Interviewer: The target is a DUF4276 family protein from Acidithiobacillus: MNIYLVVEGEKTETLVYNKWIGYTNNSLRVVRSISDVSVNNVYMIVGNGWPCYLDRIKAAVEDVCTKTDAHGLQLFSRLVVAVDTETVTVEEKTAEITKTVTEALNGSHMAFDLHVVAQHFCIEAWFLGNKNLVLHTQLALSKEDIKNYNVSKLDPELLCVPSNSSVGSKAQYAEKYLARLIKDKFPKSSYSKNDPGPILHEKYYKSIVSRFNNAGHIQSFGSFIKAFT

The starting nanobody is: QVQLVESGGGLVQAGGSLRLSCAASGATSSIDSMTWFRQAPGKEREFVAAVGLKTDFTTYLPSVKGRFTISRDNAKNTVYLQMSSLKPEDTAVYYCGGSGAVWSSRAEFIDYWGQGTQVTVSS

Computed backbone of the complex, before any changes:
Amino acid sequence: MNIYLVVEGEKTETLVYNKWIGYTNNSLRVVRSISDVSVNNVYMIVGNGWPCYLDRIKAAVEDVCTKTDAHGLQLFSRLVVAVDTETVTVEEKTAEITKTVTEALNGSHMAFDLHVVAQHFCIEAWFLGNKNLVLHTQLALSKEDIKNYNVSKLDPELLCVPSNSSVGSKAQYAEKYLARLIKDKFPKSSYSKNDPGPILHEKYYKSIVSRFNNAGHIQSFGSFIKAFT
Amino acid sequence: QVQLVESGGGLVQAGGSLRLSCAASGATSSIDSMTWFRQAPGKEREFVAAVGLKTDFTTYLPSVKGRFTISRDNAKNTVYLQMSSLKPEDTAVYYCGGSGAVWSSRAEFIDYWGQGTQVTVSS
């Protein structure tokens, strides 16, 4: 099974997906060149943000419909589109992406399945699901964040921004909260969109899977599991 | 686990109509699309129609487009296939499938199958 994957951002998503796909399914291998696609590959491309992301999705649909292997058979059987929901629901974002894909098909018959990995409300909400960032940690930078909204106990997808916050968005707050937690837990590491740090490790990924399975939190993460298993 | 139960199959004359139902129960949040397939004797399962459970997106096999309509009732966790202008070549066992994909037209990507319901169209 070969998967065509479009990720929204070229920083965090490319780094995390490159590692986490293999942790989810060790028979899949991520590739960045279409000439490297053979068997059980994930061909990952970057969408360059909105509105350019829509054009990238349309190009991906064309590739899925037209690319063949050395025997003339369909090369890709699955299209995966990964996107932050930001200010809309998972359902609303999924419908938007689905509409873009169906418009790009322009009445052609589909011979692939579609997965939308809707990261609610941003991918950092998933990363905040690791309880071990809080447990047995000397909380210094993140002390007020934990007091405002304790992500080790409460669902990170329901994160509340403090009323006195000057951040421009809920996603910006989630990113800063995560960076403070990671710095408190791993003083020699950091989190940024260019360098996700400990998030790339399998132990971190397994803690997210545990949060999803055992607490029923970060429910949008279920779409990542579905897409790559 | 998701359980799918088809109903509404039977014998009908050519040109007639029939409505199939597929009721889903169990962990239904694990599926995002439901798909009808059919299998005539000695043939592989053939895609017929699909509906997105959160998107209302629908798609059809070209040979049934305009004759068949797929719809859903989320309150009942049920999907319907309204079949009109039936032809003898529509004779098959009709299967309902559930998938975690937004849509799926390929049998290998169906996660849950019903047991099927027979549709027989006489001339």
């Amino acid at each position: 099974m070969n998967i065509y994957l479009v990720v929204e951002g070229e920083k965090t998503e490319t780094l995390v997906y490159n590692k986490w796909i293999g942790y989810t399914n060790n028979s899949l291998r991520v590739v960045r060149s279409i000439s490297d696609v053979s068997v059980n590959n994930v061909y990952m491309i970057v969408g360059n943000g909105w509105p350019c992301y829509l054009d990238r999705i349309k190009a991906a649909v064309e590739d899925v419909c037209t690319k063949t292997d050395a025997h003339g058979l369909q090369l890709f059987s699955r299209l995966v589109v990964a996107v932050d929901t930001e200010t809309v629901t998972v359902e609303e974002k999924t419908a938007e992406i689905t509409k873009t894909v169906t418009e790009a098909l322009n009445g052609s018959h589909m011979a692939f399945d579609l997965h939308v990995v809707a990261q609610h409300f941003c991918i950092e909400a998933w990363f905040l699901g690791n309880k071990n960032l809080v447990l047995h940690t000397q909380l210094a930078l993140s002390k007020e964040d934990i007091k405002n909204y304790n992500v080790s106990k409460l669902d990170p997808e329901l994160l509340c921004v403090p009323s006195n916050s000057s951040v421009g968005s809920k996603a910006q707050y989630a990113e800063k909260y995560l960076a403070r937690l990671i710095k408190d837990k791993f003083p020699k590491s950091s989190y940024s969109k260019n360098d996700p740090g400990p998030i790339l490790h399998e132990k971190y990924y397994k803690s997210i899977v545990s949060r999803f399975n055992n607490a029923g939190h970060i429910q949008s993460f279920g779409s990542f599991i579905k897409a790559f298993t | 686990q998701v359980q799918l139960v088809e109903s509404g199959g039977g014998l009908v004359q050519a040109g007639g109509s029939l409505r199939l139902s597929c009721a889903a129960s169990g962990a239904t949040s694990s599926i995002d699309s439901m798909t009808w397939f059919r299998q005539a004797p000695g043939k592989e399962r053939e895609f017929v129609a699909a509906v997105g459970l959160k998107t209302d997106f629908t798609t059809y096999l070209p040979s049934v487009k305009g004759r068949f309509t797929i719809s859903r009732d989320n309150a009942k966790n049920t999907v319907y296939l309204q079949m009109s202008s039936l032809k003898p070549e529509d004779t098959a066992v009709y299967y309902c499938g559930g998938s975690g994909a937004v849509w799926s037209s390929r049998a290998e990507f169906i996660d849950y199958w019903g047991q099927g319901t027979q549709v027989t169209v006489s001339s």

How does it sit?

Designer: Numbering each chain sequentially, binder V102 and W103 in CDR3 pair their backbones with target L114, in a strand. CDR2 rests against the target helix spanning E91 to T102. Every structure and effect here is a computed prediction rather than a measurement.

Interviewer: The first round changes W to I at position 103. The tryptophan touches target T98, V101, T102, L105, M110, F112 and L114. What happens to affinity?

Designer: Predicted affinity rises, and the mutation is kept. Isoleucine retains the backbone pairing but packs only against target M110. A smaller side chain may let neighbors settle: binder R106 gains a hydrogen bond to target Q74.

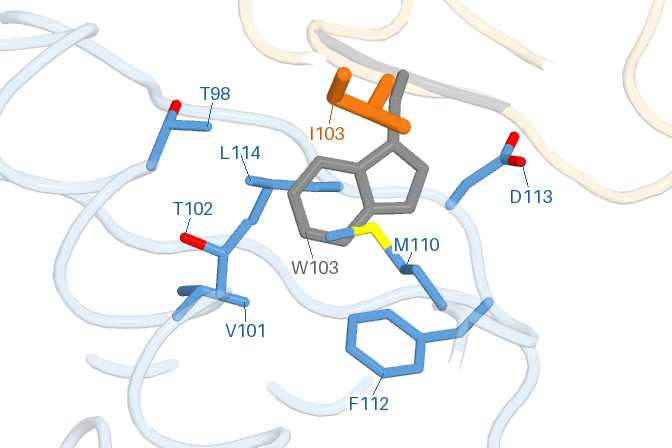
W (gray) to I (orange) at position 103, with target residues including T98, M110 and L114 in blue. Only one of the repeated predictions is pictured each time, with dashes for its possible hydrogen bonds; the text goes by what most predictions agree on, which may be fewer bonds.

Interviewer: Binder S105 hydrogen-bonds to the backbone of target M110 and F112. Does S to R at position 105 help or hurt?

Designer: It hurts predicted binding badly. Arginine keeps the bond to target M110 but loses the one to F112, and binder R106 lets go of target Q74. Its bulk probably disturbs the loop.

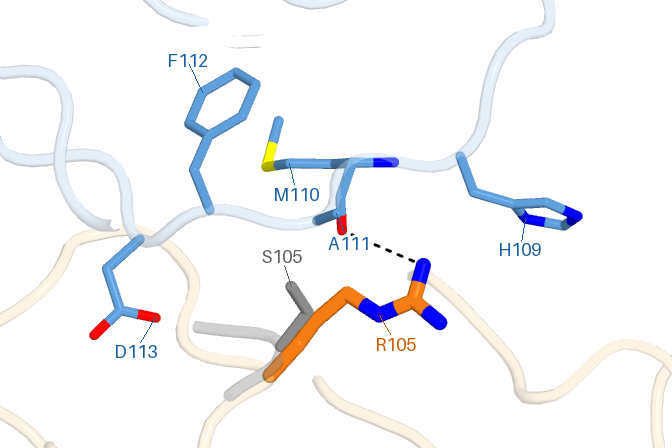
S to R at position 105, with target M110, F112 and D113.

Interviewer: Binder F57 lies against target A95, T98 and K99. Would F to D at position 57 improve on the best design so far?

Designer: No, it is a large predicted setback. The variant cannot be placed reliably, so its contacts are unknown. Burying a charge against the helix may be costly.

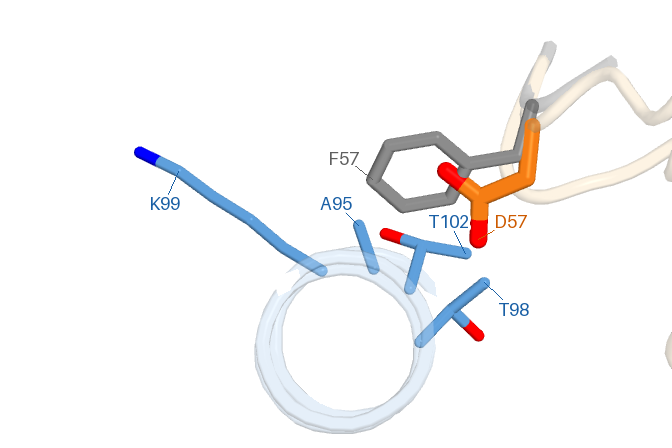
F to D at position 57, overlaid on the earlier pose, with target A95, T98 and K99.

Interviewer: Binder T55 touches target T94. Does T to V at position 55 hurt binding?

Designer: No, it is predicted to help, and it carries forward. Valine reaches target T98 as well as T94. Replacing a hydroxyl with a methyl may suit those threonines' own methyl groups in this design.

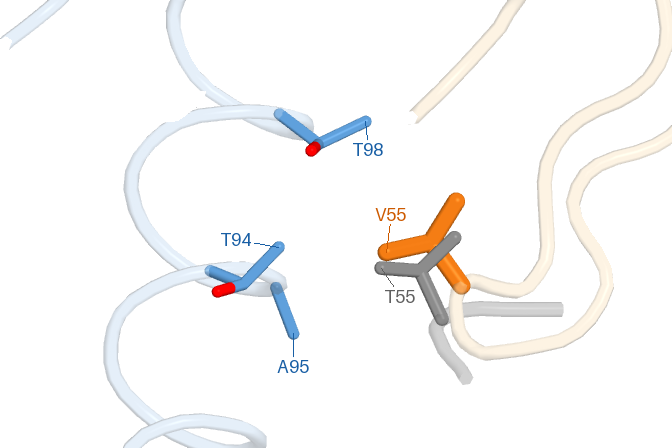
T to V at position 55, with target T94, A95 and T98.

Interviewer: Binder G100 only grazes target H115 and K226. Could G to T at position 100 weaken the interaction?

Designer: Unlikely; predicted binding stays similar, so glycine remains. Threonine leans on target K226, apparently adding little.

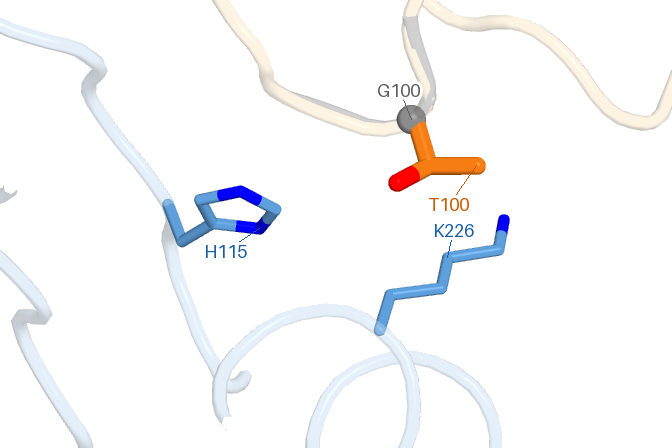
G to T at position 100, with target H115 and K226.

Interviewer: Binder R106 hydrogen-bonds to target Q74 and lies against F112 and D113. What follows from R to L at position 106?

Designer: Predicted affinity falls sharply. Leucine touches target A111 and F112 but cannot bond to Q74, and binder T59 and S105 each lose a hydrogen bond. Arginine's polar tip probably matters.

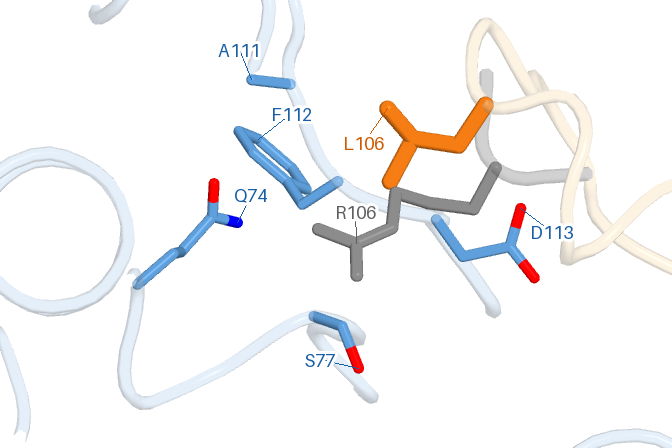
R to L at position 106, with target Q74, A111 and F112.

Interviewer: Binder S99 hardly reaches target D113. Does S to R at position 99 help or hurt?

Designer: It hurts greatly in the prediction. Arginine gains a salt bridge to target D113 and bonds to the backbone of K226 and T229, but sits near positively charged R78. Repulsion and lost CDR3 contacts may outweigh the gains.

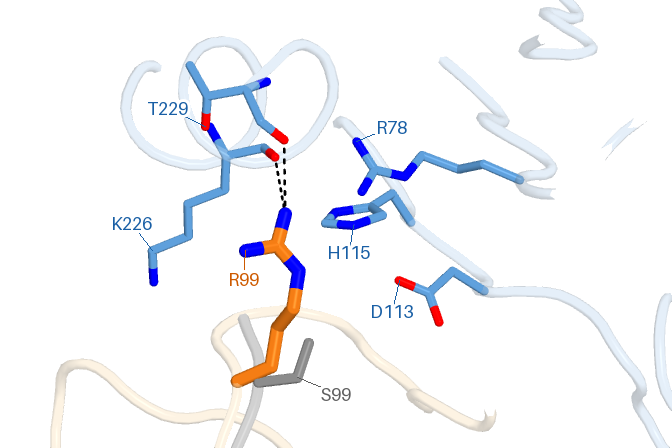
S to R at position 99, with target R78, D113, K226 and T229.

Interviewer: Would S to A at position 105, removing the hydroxyl that bonds to target M110 and F112, be an improvement?

Designer: No, predicted binding is level, and serine stays. Alanine touches target A111 and keeps a backbone bond to D113. Small size seems more important than the hydroxyl.

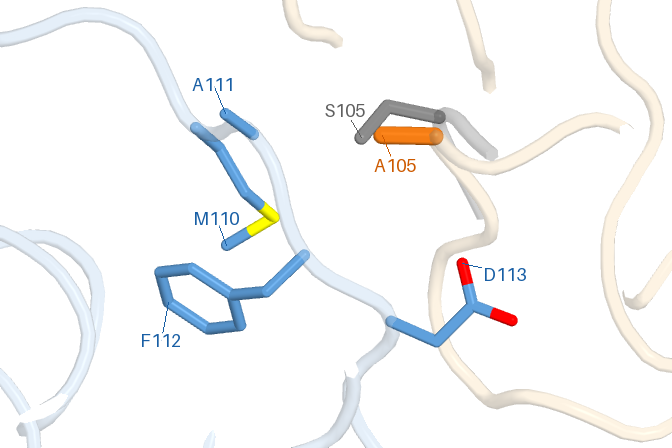
S to A at position 105, with target M110, A111, F112 and D113.

Interviewer: This round pairs T to N at position 59 with I to L at position 103. The threonine bonds to target M110's backbone, and the isoleucine rests against that residue. Does the pair hurt binding?

Designer: No, it improves predicted binding, giving a new best design so far. Asparagine keeps the bond and adds packing against target M110, while leucine preserves isoleucine's contacts. The fit there may be snugger, but neither mutation can be credited alone.

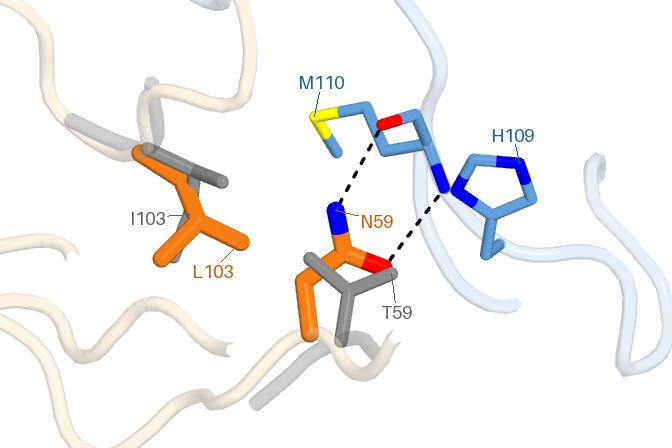
T to N at position 59 and I to L at position 103, with target H109 and M110.

Interviewer: Binder V102 nestles among target T94, L114, H115 and V116. Could V to L at position 102 weaken the interaction?

Designer: Yes, it is expected to weaken it greatly. The backbone pairing survives, but contact with target H115 goes and CDR2's helix contacts shift. Leucine is probably too long here.

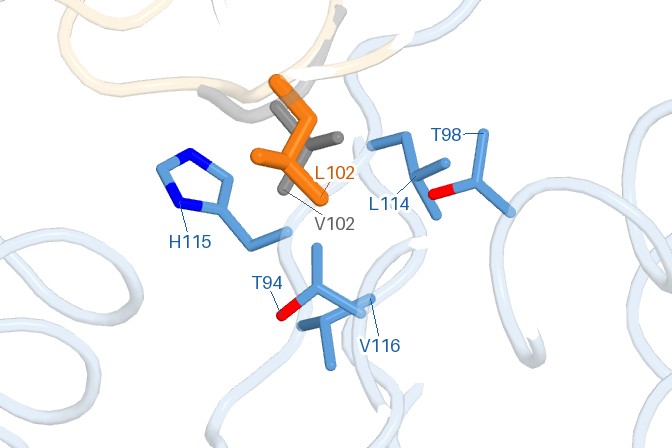
V to L at position 102, with target T94, L114, H115 and V116.

Interviewer: Binder V55 touches target T94 and A95, while binder S105 bonds to target M110, F112 and D113. What about V to R at position 55 with S to N at position 105?

Designer: Predicted affinity drops steeply, and no trustworthy pose emerges. Either larger side chain could crowd the interface, but their effects cannot be separated.

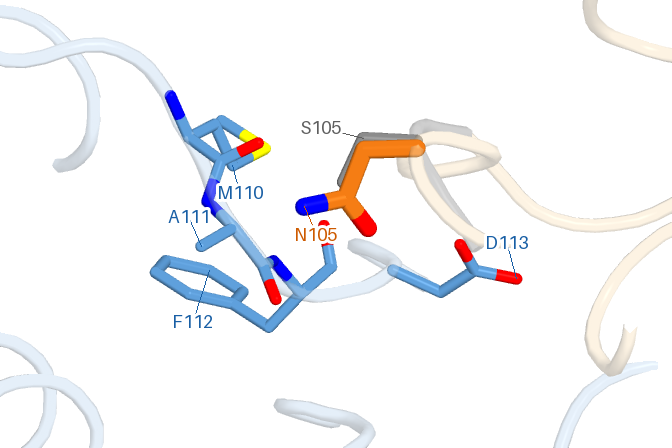
S to N at position 105, overlaid on the earlier pose, with target M110, F112 and D113.

Interviewer: Binder L103 touches target M110 and pairs with L114. Does L to V at position 103 help or hurt?

Designer: It hurts predicted binding. Both contacts persist, but binder S105 loses its bond to target F112. Valine may be too short to seat the loop.

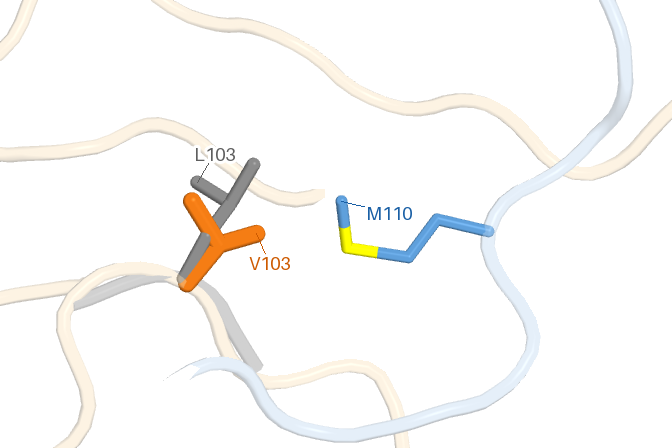
L to V at position 103, with target M110.

Interviewer: Would S to E at position 105, replacing the serine bonded to target M110, F112 and D113, improve the design?

Designer: No, the predicted setback is severe. Glutamate merely brushes target H109 and M110, those bonds vanish, and binder N59 loses its hold on target M110. Again, a long side chain seems not to fit.

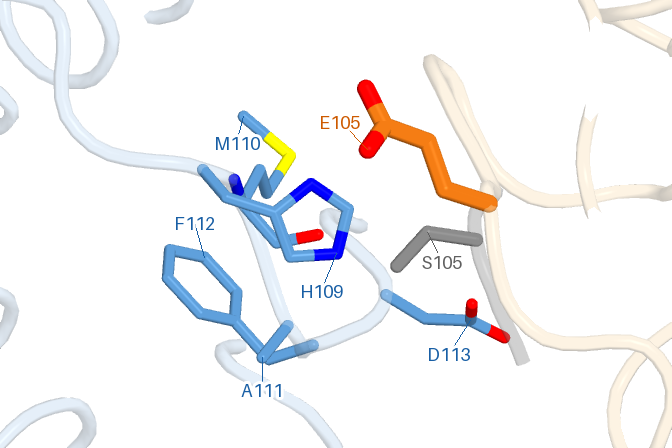
S to E at position 105, with target H109, M110, F112 and D113.

Interviewer: Binder F57 now spans target A95, T98, K99 and T102. Does F to T at position 57 hurt binding?

Designer: No, predicted binding is essentially unchanged, and phenylalanine stays. Threonine touches only target T98, but binder V55 also reaches that residue, perhaps compensating.

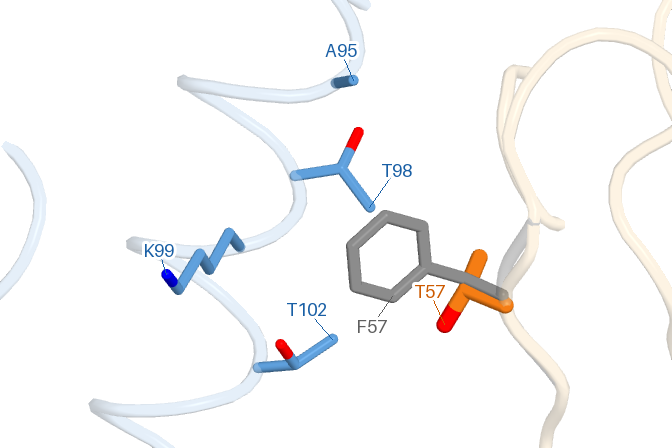
F to T at position 57, with target A95, T98, K99 and T102.

Interviewer: Binder V55 rests on target T94 and A95. Could reverting V to T at position 55 weaken the interaction?

Designer: Unlikely; computed binding stays about the same, and valine is retained. Threonine only skims target T94, so valine's earlier advantage may depend on the surrounding residues.

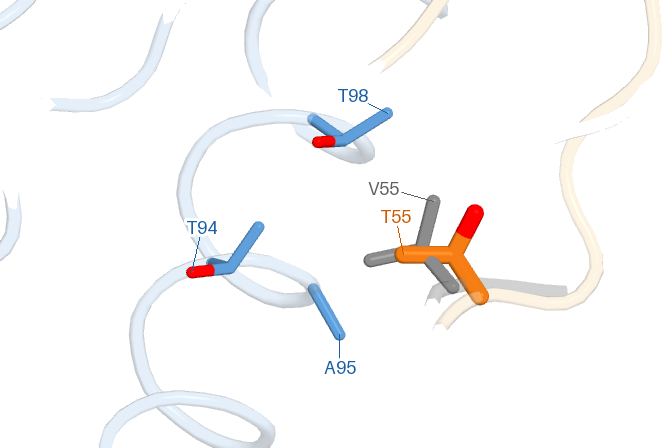
V to T at position 55, with target T94, A95 and T98.

Interviewer: Binder R106 engages target Q74, F112 and D113. How does R to F at position 106 change affinity?

Designer: Predicted affinity plunges. The ring lies against target S77, A111 and F112, without arginine's bonds to Q74 and D113. As with leucine, nonpolar packing seems a poor substitute.

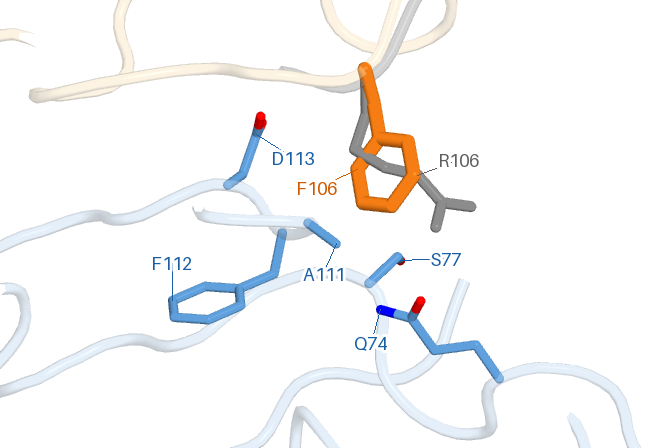
R to F at position 106, with target Q74, S77, A111 and F112.

Interviewer: Does F to L at position 57, where the ring covers target A95, T98, K99 and T102, help or hurt?

Designer: It hurts in the prediction. Leucine reaches only target T98, and binder S105 and R106 lose contacts with target F112 and D113, respectively. Threonine is tolerated with equally sparse helix contact, so those indirect losses may be the difference.

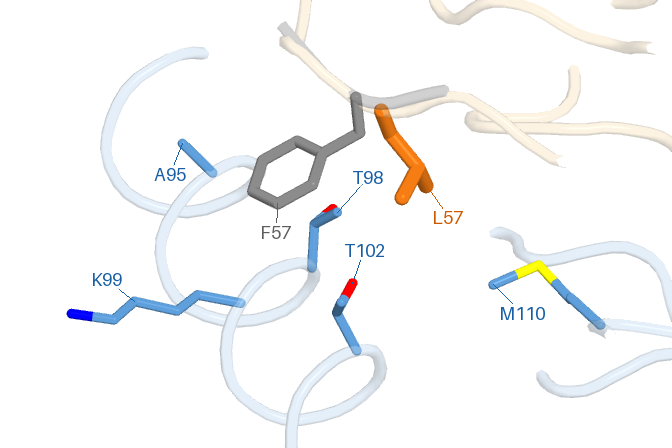
F to L at position 57, with target A95, T98, K99 and T102.

Interviewer: Which design is best overall?

Designer: The one carrying T to V at position 55, T to N at position 59 and W to L at position 103. It is predicted to bind far better than the start: QVQLVESGGGLVQAGGSLRLSCAASGATSSIDSMTWFRQAPGKEREFVAAVGLKVDFTNYLPSVKGRFTISRDNAKNTVYLQMSSLKPEDTAVYYCGGSGAVLSSRAEFIDYWGQGTQVTVSS

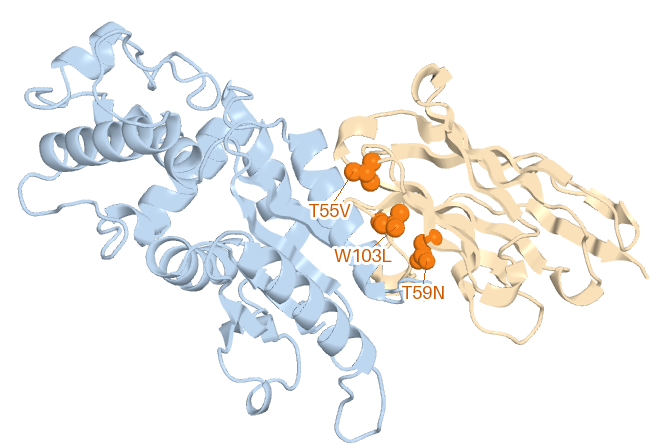
The final complex, with the target pale blue, the binder pale orange and the changed side chains as orange spheres.

Interviewer: What does this target want from a binder?

Designer: The predictions favor a CDR3 backbone paired with target L114, supported by closely fitted side chains. On the binder, that means compact valine at 102, a medium aliphatic residue such as leucine at 103, small serine or alanine at 105, and arginine at 106 reaching target Q74. In CDR2, they favor asparagine at 59, at least alongside leucine at 103, and accept valine or threonine at 55 and phenylalanine or threonine at 57.

They disfavor arginine at 99 near target R78, leucine at 102, tryptophan or valine at 103, long charged residues at 105, nonpolar replacements at 106, and aspartate or leucine at 57.